A nanobody against the C2-type domain of VSIG1

How can a binder grip a surface built largely from β-strands? Nonpolar side chains gain from being covered, but polar groups among them need new partners when they lose their water. That is the problem posed by this site on the Ig-like C2-type domain of human V-set and immunoglobulin domain-containing protein 1 (VSIG1). All structures and outcomes here come from prediction rather than experiment.

Target sequence: PSKPLCSVQGRPETGHTISLSCLSALGTPSPVYYWHKLEGRDIVPVKENFNPTTGILVIGNLTNFEQGYYQCTAINRLGNSSCEIDLT

Starting nanobody: EVQLVESGGGVVQPGGSLRLSCAASGFTSGLSVDYWYRQAAGIERELIASIDSDGNTFYVDSVKGRFTISRDNSENTMYLQMNSLRAEDTGLYYCASLEFLLYGIRPWPRFYWGQGTLVTVSS

Structure prediction before any mutation:
């Protein structure tokens, strides 16, 4: 799929709900999305509700623990590509 | 080299059950996300279920309640238990895995496909 566009919706402050969006505009065949967080060299699965077909990750009640670097990978049978968000 | 080998496909009557297996080898990290896809004739492959490294699962609506994805990390094998099968479940079923390679500063995603195993649901 084409390189996805990563964006943030909502107010990125402690106690607020935000969403991270990952969308591949040229994603034919339709891609599957995977979000993860990076802690140093460690890849950390996200704990929040995540639907891999929509590319939307919702983080309710944002805390300092959720701040950090997030990567989304878009995948279809033709390949994969990624984008990142620095949520600090 | 990562290899994914599916097994367990076959012919089954409507309402029947099958259990698919996906044996994996060659991964370089302990963190992977595993998937089942299916492809009916004339349709692109579609995701039907996934399981992450923590065991969190996702199912598309068309299989939710009927299919169960699971993984046995000690045997590096993923399973798809398919119950209450319908004619529309006929197709080629693929396992797939996402692994992250830690070269350089950022993880490199790698995605692997199996060869597929055929499931036919017919009277």
């Amino acid at each position: 799929p084409s390189k996805p566009l990563c964006s943030v919706q909502g107010r990125p402050e402690t106690g607020h709900t935000i969403s991270l969006s990952c969308l591949s505009a040229l994603g034919t065949p339709s891609p599957v999305y995977y979000w993860h967080k990076l802690e140093g060299r460690d890849i950390v699965p996200v704990k929040e509700n995540f639907n891999p077909t929509t590319g939307i990750l919702v983080i309710g009640n944002l805390t300092n623990f959720e701040q950090g670097y997030y990567q989304c990978t878009a995948i279809n049978r033709l390949g994969n590509s990624s984008c990142e968000i620095d949520l600090t | 080299e990562v290899q994914l080998v599916e097994s367990g496909g076959g012919v089954v009557q409507p309402g029947g059950s099958l259990r698919l297996s996906c044996a994996a080898s060659g991964f370089t990290s302990g963190l992977s996300v595993d998937y089942w896809y299916r492809q009916a004739a004339g349709i692109e492959r579609e995701l039907i279920a996934s399981i992450d490294s923590d065991g969190n699962t996702f199912y598309v609506d068309s299989v939710k309640g009927r299919f169960t994805i699971s993984r046995d990390n000690s045997e590096n094998t993923m399973y798809l238990q398919m119950n209450s099968l319908r004619a529309e479940d006929t197709g080629l079923y693929y396992c797939a895995s996402l692994e992250f390679l830690l070269y350089g500063i950022r993880p490199w995603p790698r995605f692997y496909w199996g060869q597929g195993t055929l499931v036919t649901v017919s009277s």

Numbering runs sequentially along each chain and follows no antibody scheme. Each step changes the incumbent, the best nanobody so far.

Step 1. What does F58→I + G104→P do to the starting design?

Prediction: The pair is expected to hurt badly. Originally, F58 in CDR2 rests against target N51, P52 and T53, and the backbone of G104 in CDR3 hydrogen-bonds to target R41. The variant cannot be placed reliably. Proline may distort the loop, or isoleucine may cover too little surface.

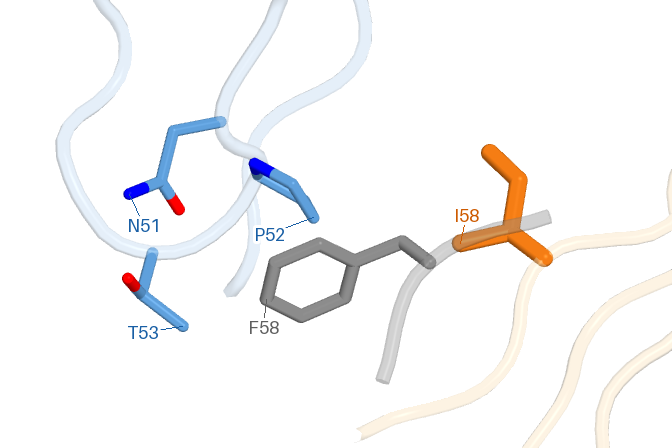
F58→I beside target N51, P52 and T53, with the old side chain gray, the new one orange and target residues blue. Throughout, dashed lines are the polar contacts of just the one model drawn; the text goes by what most predictions agree on, which may be fewer bonds.

Step 2. How does W108→K + F111→L in CDR3 fare?

Prediction: It outperforms the start in silico and becomes the incumbent. Neither residue at 108 keeps a steady hold on the target, while both at 111 touch target I75. Elsewhere, binder Y35, L98 and R106 gain contacts with target I75, T73 and E84 respectively, and binder L47 leaves target P52. The smaller leucine may let the surfaces settle closer, though lysine could also contribute.

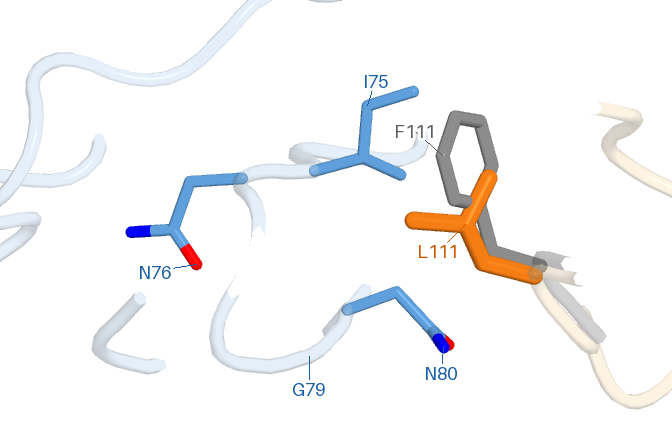
F111→L beside target I75, N76, G79 and N80.

Step 3. What follows from S53→W + F58→V in CDR2?

Prediction: The pair is computed to be favorable, and both changes are kept. S53 only grazes target P45, whereas tryptophan spreads across target Y34, I43, V44 and P45. V58 retains just target P52. Among other shifts, binder D52 gains target Y34, and binder L98 trades it for target N80. Covering a nonpolar patch with a broad ring plausibly helps, but neither change is tested alone.

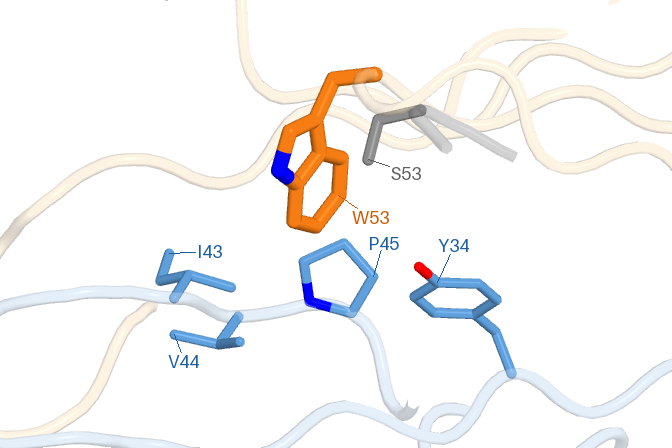
S53→W beside target Y34, I43, V44 and P45.

Step 4. What is the effect of P107→V in CDR3?

Prediction: This change is expected to help and is carried forward. Valine preserves proline's contacts with target L38 and I43 and the backbone hydrogen bond to target Q71, and now also nestles against Q71. A closer fit or freer backbone may outweigh the loss of a salt bridge between binder R106 and target E84.

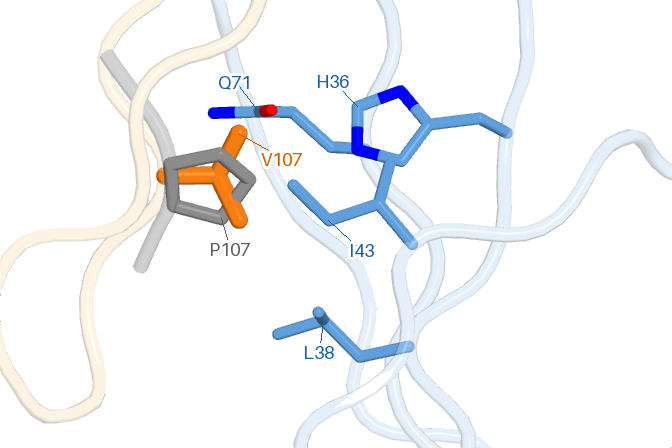
P107→V beside target H36, L38, I43 and Q71.

Step 5. How does D52→Y + F100→S compare with the incumbent?

Prediction: It underperforms severely in silico and is set aside. In the incumbent, D52 in CDR2 hydrogen-bonds to target Y34 and touches P45, while F100 in CDR3 lies against target Y34, H36 and I43. No dependable complex emerges for the variant. Crowding by tyrosine or loss of the phenyl ring could each be responsible.

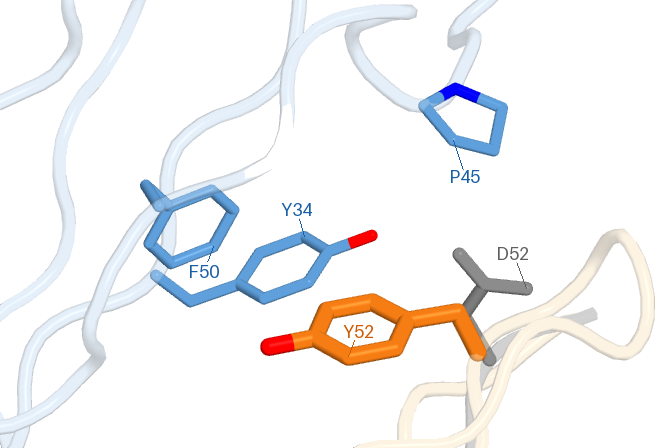
D52→Y overlaid on the incumbent's pose, with target Y34, P45 and F50.

Step 6. What happens with I105→L + P109→Y in CDR3?

Prediction: The pair is computed to be strongly unfavorable, so the incumbent stays. I105 merely brushes target L38, but P109 sits against target T73 and makes a backbone hydrogen bond to N80. The variant's placement is uncertain. Tyrosine is the likelier culprit, being the more drastic substitution at the more engaged position.

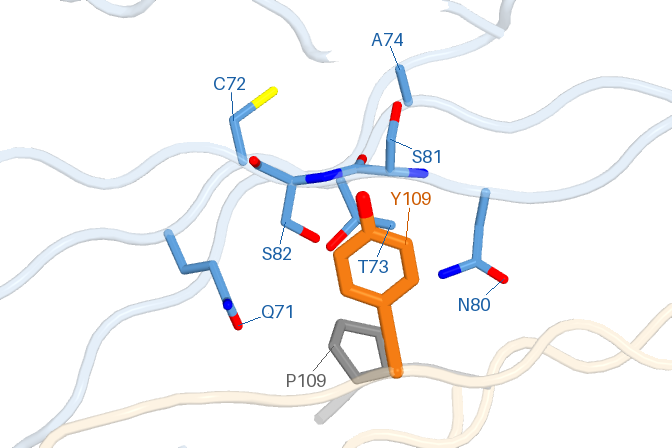
P109→Y overlaid on the incumbent's pose, with target Q71, T73, N80 and S82.

Step 7. What about F100→G?

Prediction: It is expected to hurt greatly and is dropped. Glycine removes the ring that meets target Y34, H36 and I43, and no convincing binding mode remains. Lost nonpolar contact probably matters, perhaps along with a floppier CDR3.

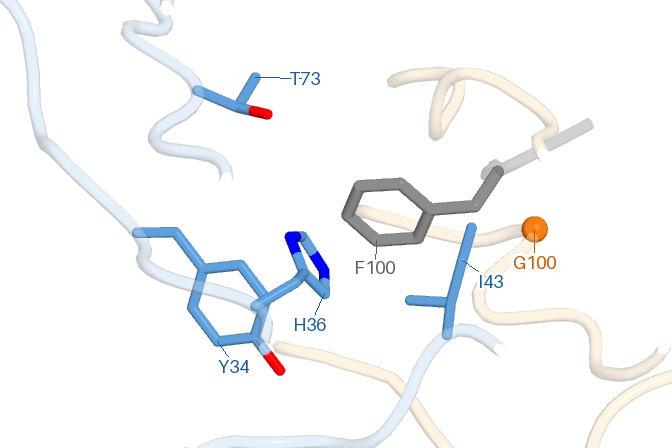
F100→G beside target Y34, H36, I43 and T73.

Step 8. Where does P109→K + R110→N lead?

Prediction: In silico, it underperforms by a wide margin and is not kept. The incumbent's P109 engages target T73 and N80, while R110 only skims N80. The variant finds no reliable orientation. A long, charged lysine may suit proline's place poorly, although asparagine's share is unknown.

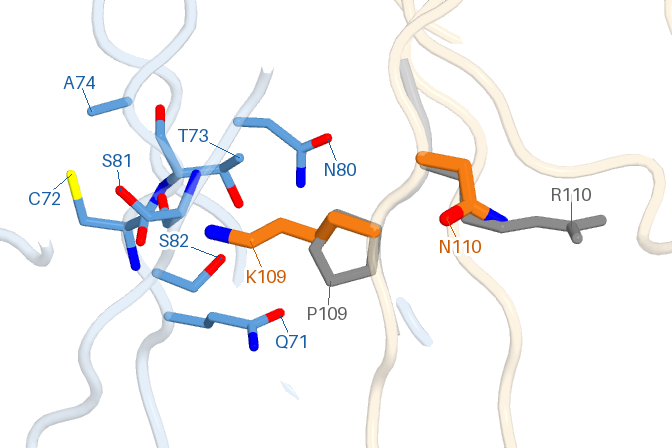
P109→K + R110→N overlaid on the incumbent's pose, with target Q71, T73, N80 and S82.

Step 9. How does the design respond to L31→H + Y35→F in CDR1?

Prediction: The pair is computed to be unfavorable, leaving the incumbent in place. H31 still touches target I43, and F35 still touches target I75. However, binder D52 loses its hydrogen bond to target Y34, binder F100 loses target I43, and binder L102 moves from target R41 to I43. A more polar residue at 31 or the missing hydroxyl at 35 may unsettle these neighbors.

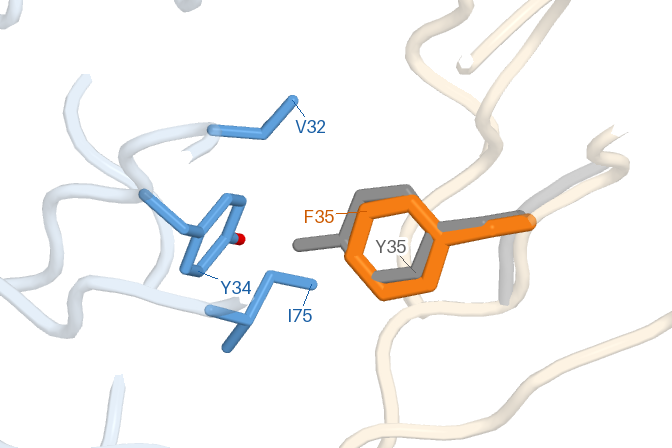
Y35→F beside target V32, Y34 and I75.

Step 10. What does P109→Y do alone?

Prediction: It is expected to hurt severely and is rejected. Where proline meets target T73 and N80, tyrosine yields no trustworthy fit. This change is thus enough for a loss like that in step 6. The large ring may not fit, or the loop may need proline's rigidity.

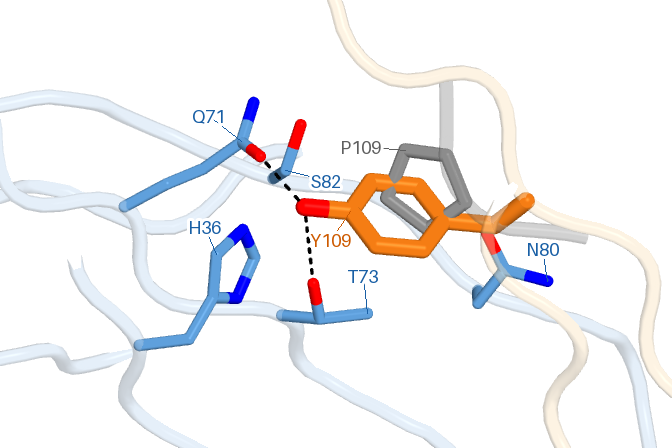
P109→Y beside target H36, Q71, T73, N80 and S82.

Step 11. What comes of L111→Y?

Prediction: The change is computed to be highly unfavorable, and leucine stays. In the incumbent, L111 lies against target I75, G79 and N80, with a backbone hydrogen bond to N80. The tyrosine variant has no well-defined position on the target. Its bulkier, polar-tipped side chain may hold the backbone away from that partner.

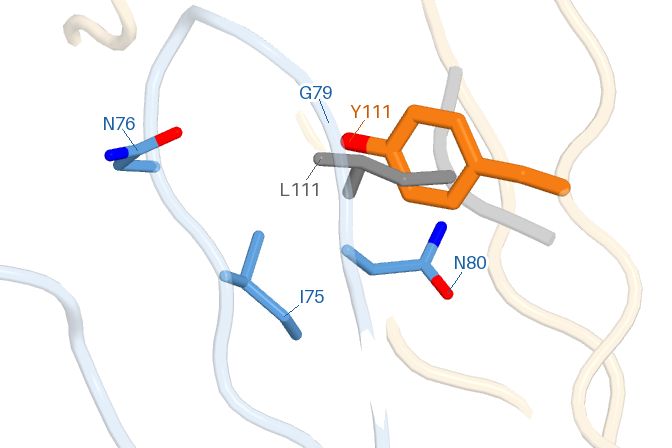
L111→Y beside target I75, N76, G79 and N80.

Step 12. How does L98→N + L111→H in CDR3 turn out?

Prediction: It underperforms heavily in silico and is discarded. Both leucines touch target I75 and N80, and L98 also reaches target T73. With polar replacements, the complex is not modelled with confidence. Weakening this shared nonpolar cover is a reasonable explanation, though the two effects cannot be separated.

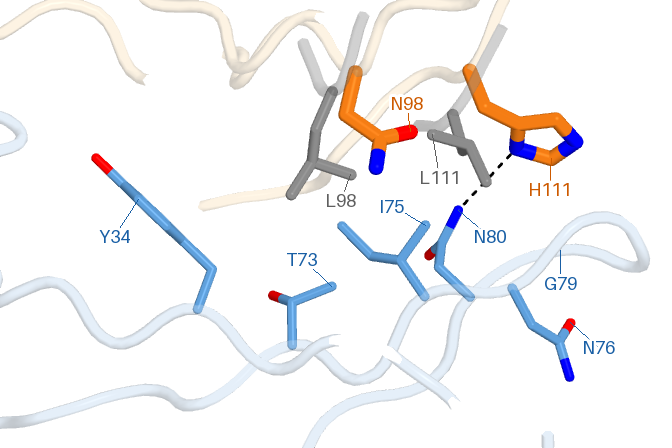
L98→N + L111→H beside target Y34, T73, I75 and N80.

Step 13. What results from Y35→N + L111→F?

Prediction: Together they are expected to hurt greatly, and neither is kept. Y35 and L111 both meet target I75 in the incumbent, while the variant has no credible docking. Phenylalanine at 111 is compatible with the starting complex, so suspicion falls partly on losing the ring at 35, though the surroundings have since changed.

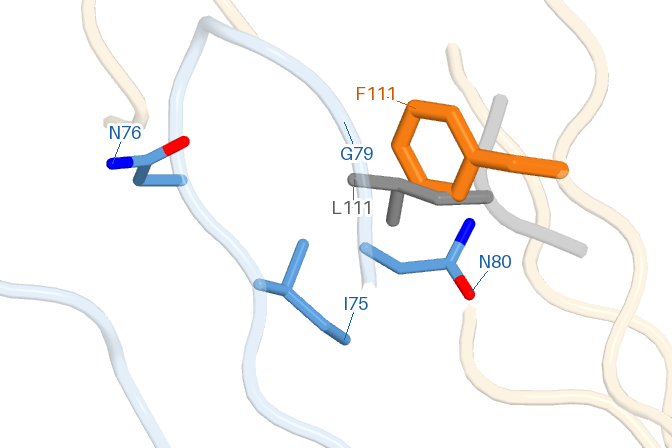
L111→F beside target I75, N76, G79 and N80.

Step 14. What is the outcome of R110→P?

Prediction: Proline is computed to be very unfavorable here and is not adopted. Arginine's faint contact with target N80 does not explain why the variant lacks a reliable fit. Binder residues 109 and 111 both make backbone hydrogen bonds to N80, so a proline between them may force an unsuitable backbone shape.

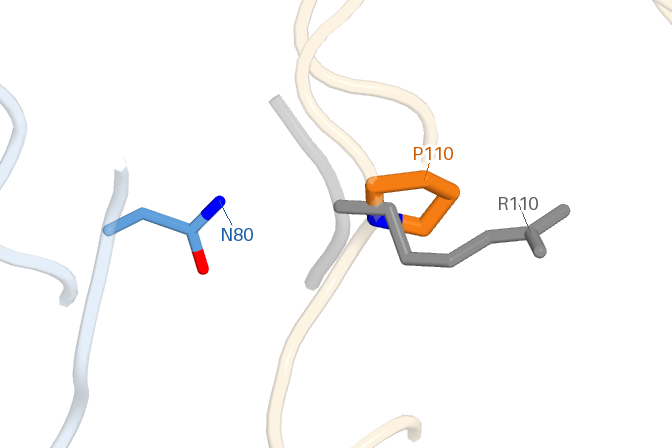
R110→P beside target N80.

Step 15. How does D52→Y + P109→T perform?

Prediction: It underperforms sharply in silico, and the incumbent stands. The changes replace an aspartate that hydrogen-bonds to target Y34 and a proline that rests on target T73, leaving the binding mode unresolved. Threonine is small, but because tyrosine arrives with it, this step cannot show whether position 109 tolerates it.

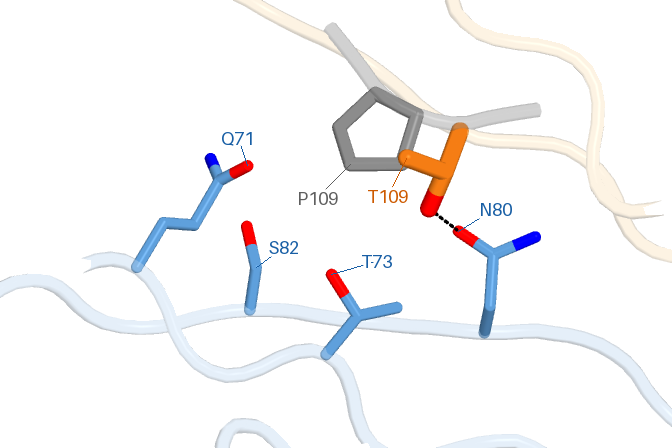
P109→T beside target Q71, T73, N80 and S82.

Step 16. What does V107→K bring?

Prediction: It is expected to hurt, so valine remains. Lysine keeps none of valine's steady contacts with target L38, I43 and Q71. Binder K108 gains a hydrogen bond to the backbone of target N80, but binder L111 loses its bond to N80 and binder L102 leaves target R41. A charged side chain seems ill suited to the leucine and isoleucine here.

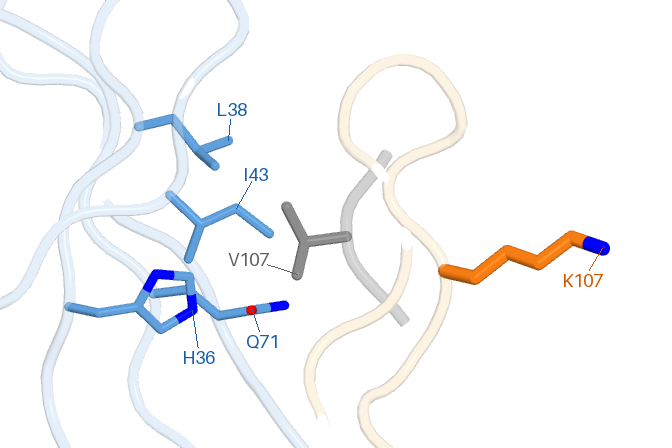
V107→K beside target H36, L38, I43 and Q71.

Step 17. What happens with V58→I + L111→Q?

Prediction: The pair is computed to be deeply unfavorable and is dropped. The nanobody docks differently, with residue 58 moving from target P52 to Y69 and E84. Residue 111 leaves target I75, G79 and N80 to touch target I43 and hydrogen-bond to its backbone. Polar glutamine may remove an anchor of the earlier orientation, though isoleucine could contribute.

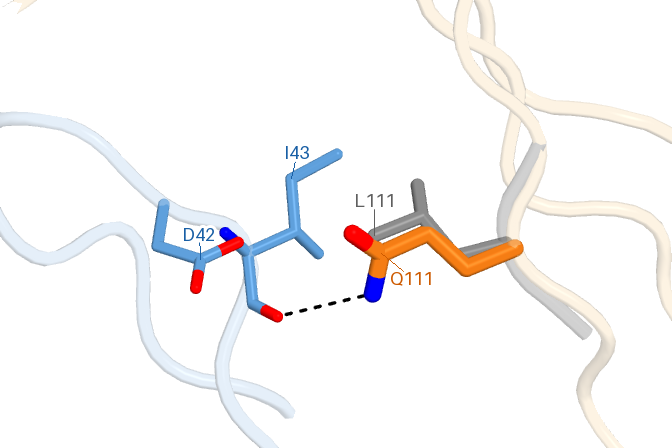
L111→Q beside target D42 and I43, with the incumbent overlaid on the variant's pose.

Step 18. How does Y35→F + F100→M fare?

Prediction: It greatly underperforms the incumbent in silico. F35 keeps target I75, and M100 keeps target Y34 and H36 but not I43. Binder V107 no longer nestles against target Q71, binder L111 loses its hydrogen bond to target N80, and binder W113 leaves target N76. Methionine may be a poor substitute for a flat ring, but Y35→F also appears in the setback of step 9.

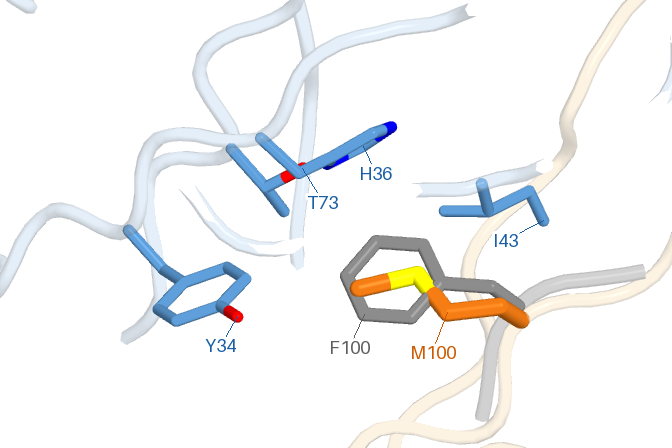
F100→M beside target Y34, H36, I43 and T73.

The best design overall comes from step 4 and carries S53→W + F58→V + P107→V + W108→K + F111→L. It far outperforms the start in silico, and its interface is predicted with moderate confidence.

Final nanobody: EVQLVESGGGVVQPGGSLRLSCAASGFTSGLSVDYWYRQAAGIERELIASIDWDGNTVYVDSVKGRFTISRDNSENTMYLQMNSLRAEDTGLYYCASLEFLLYGIRVKPRLYWGQGTLVTVSS

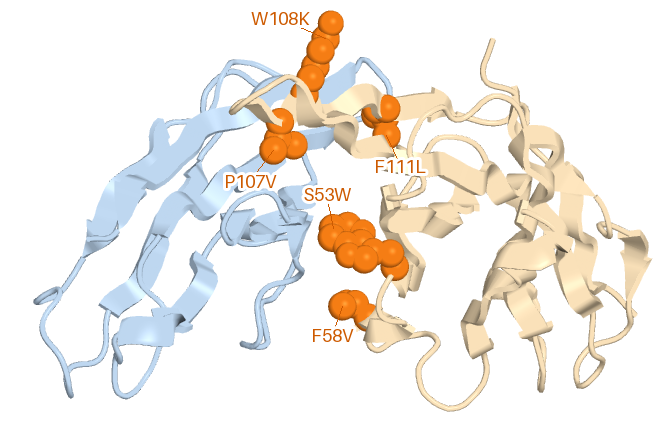
The whole final complex, with the target pale blue, the binder pale orange and side chains that differ from the start as orange spheres.

The predictions favor a binder that covers this target's nonpolar side chains while CDR3 makes backbone hydrogen bonds to target Q71 and N80. In CDR3, that means an aromatic F100 against target Y34, H36 and I43, a compact nonpolar V107 by target L38, P109 on target T73, and leucines at 98 and 111 around target I75. Binder Y35 on target I75, the hydrogen-bonding D52 at target Y34 and the broad W53 over target I43 to P45 also belong to the favored interface, although they, like L98, are varied only in pairs. Framework residues L47 and W113 extend the modelled contact but go untested.

The predictions disfavor removing the binder's ring at 100, putting lysine at 107, placing tyrosine at 109 or 111, and introducing proline at 110. Paired changes also caution against polar replacements for the leucines at 98 and 111.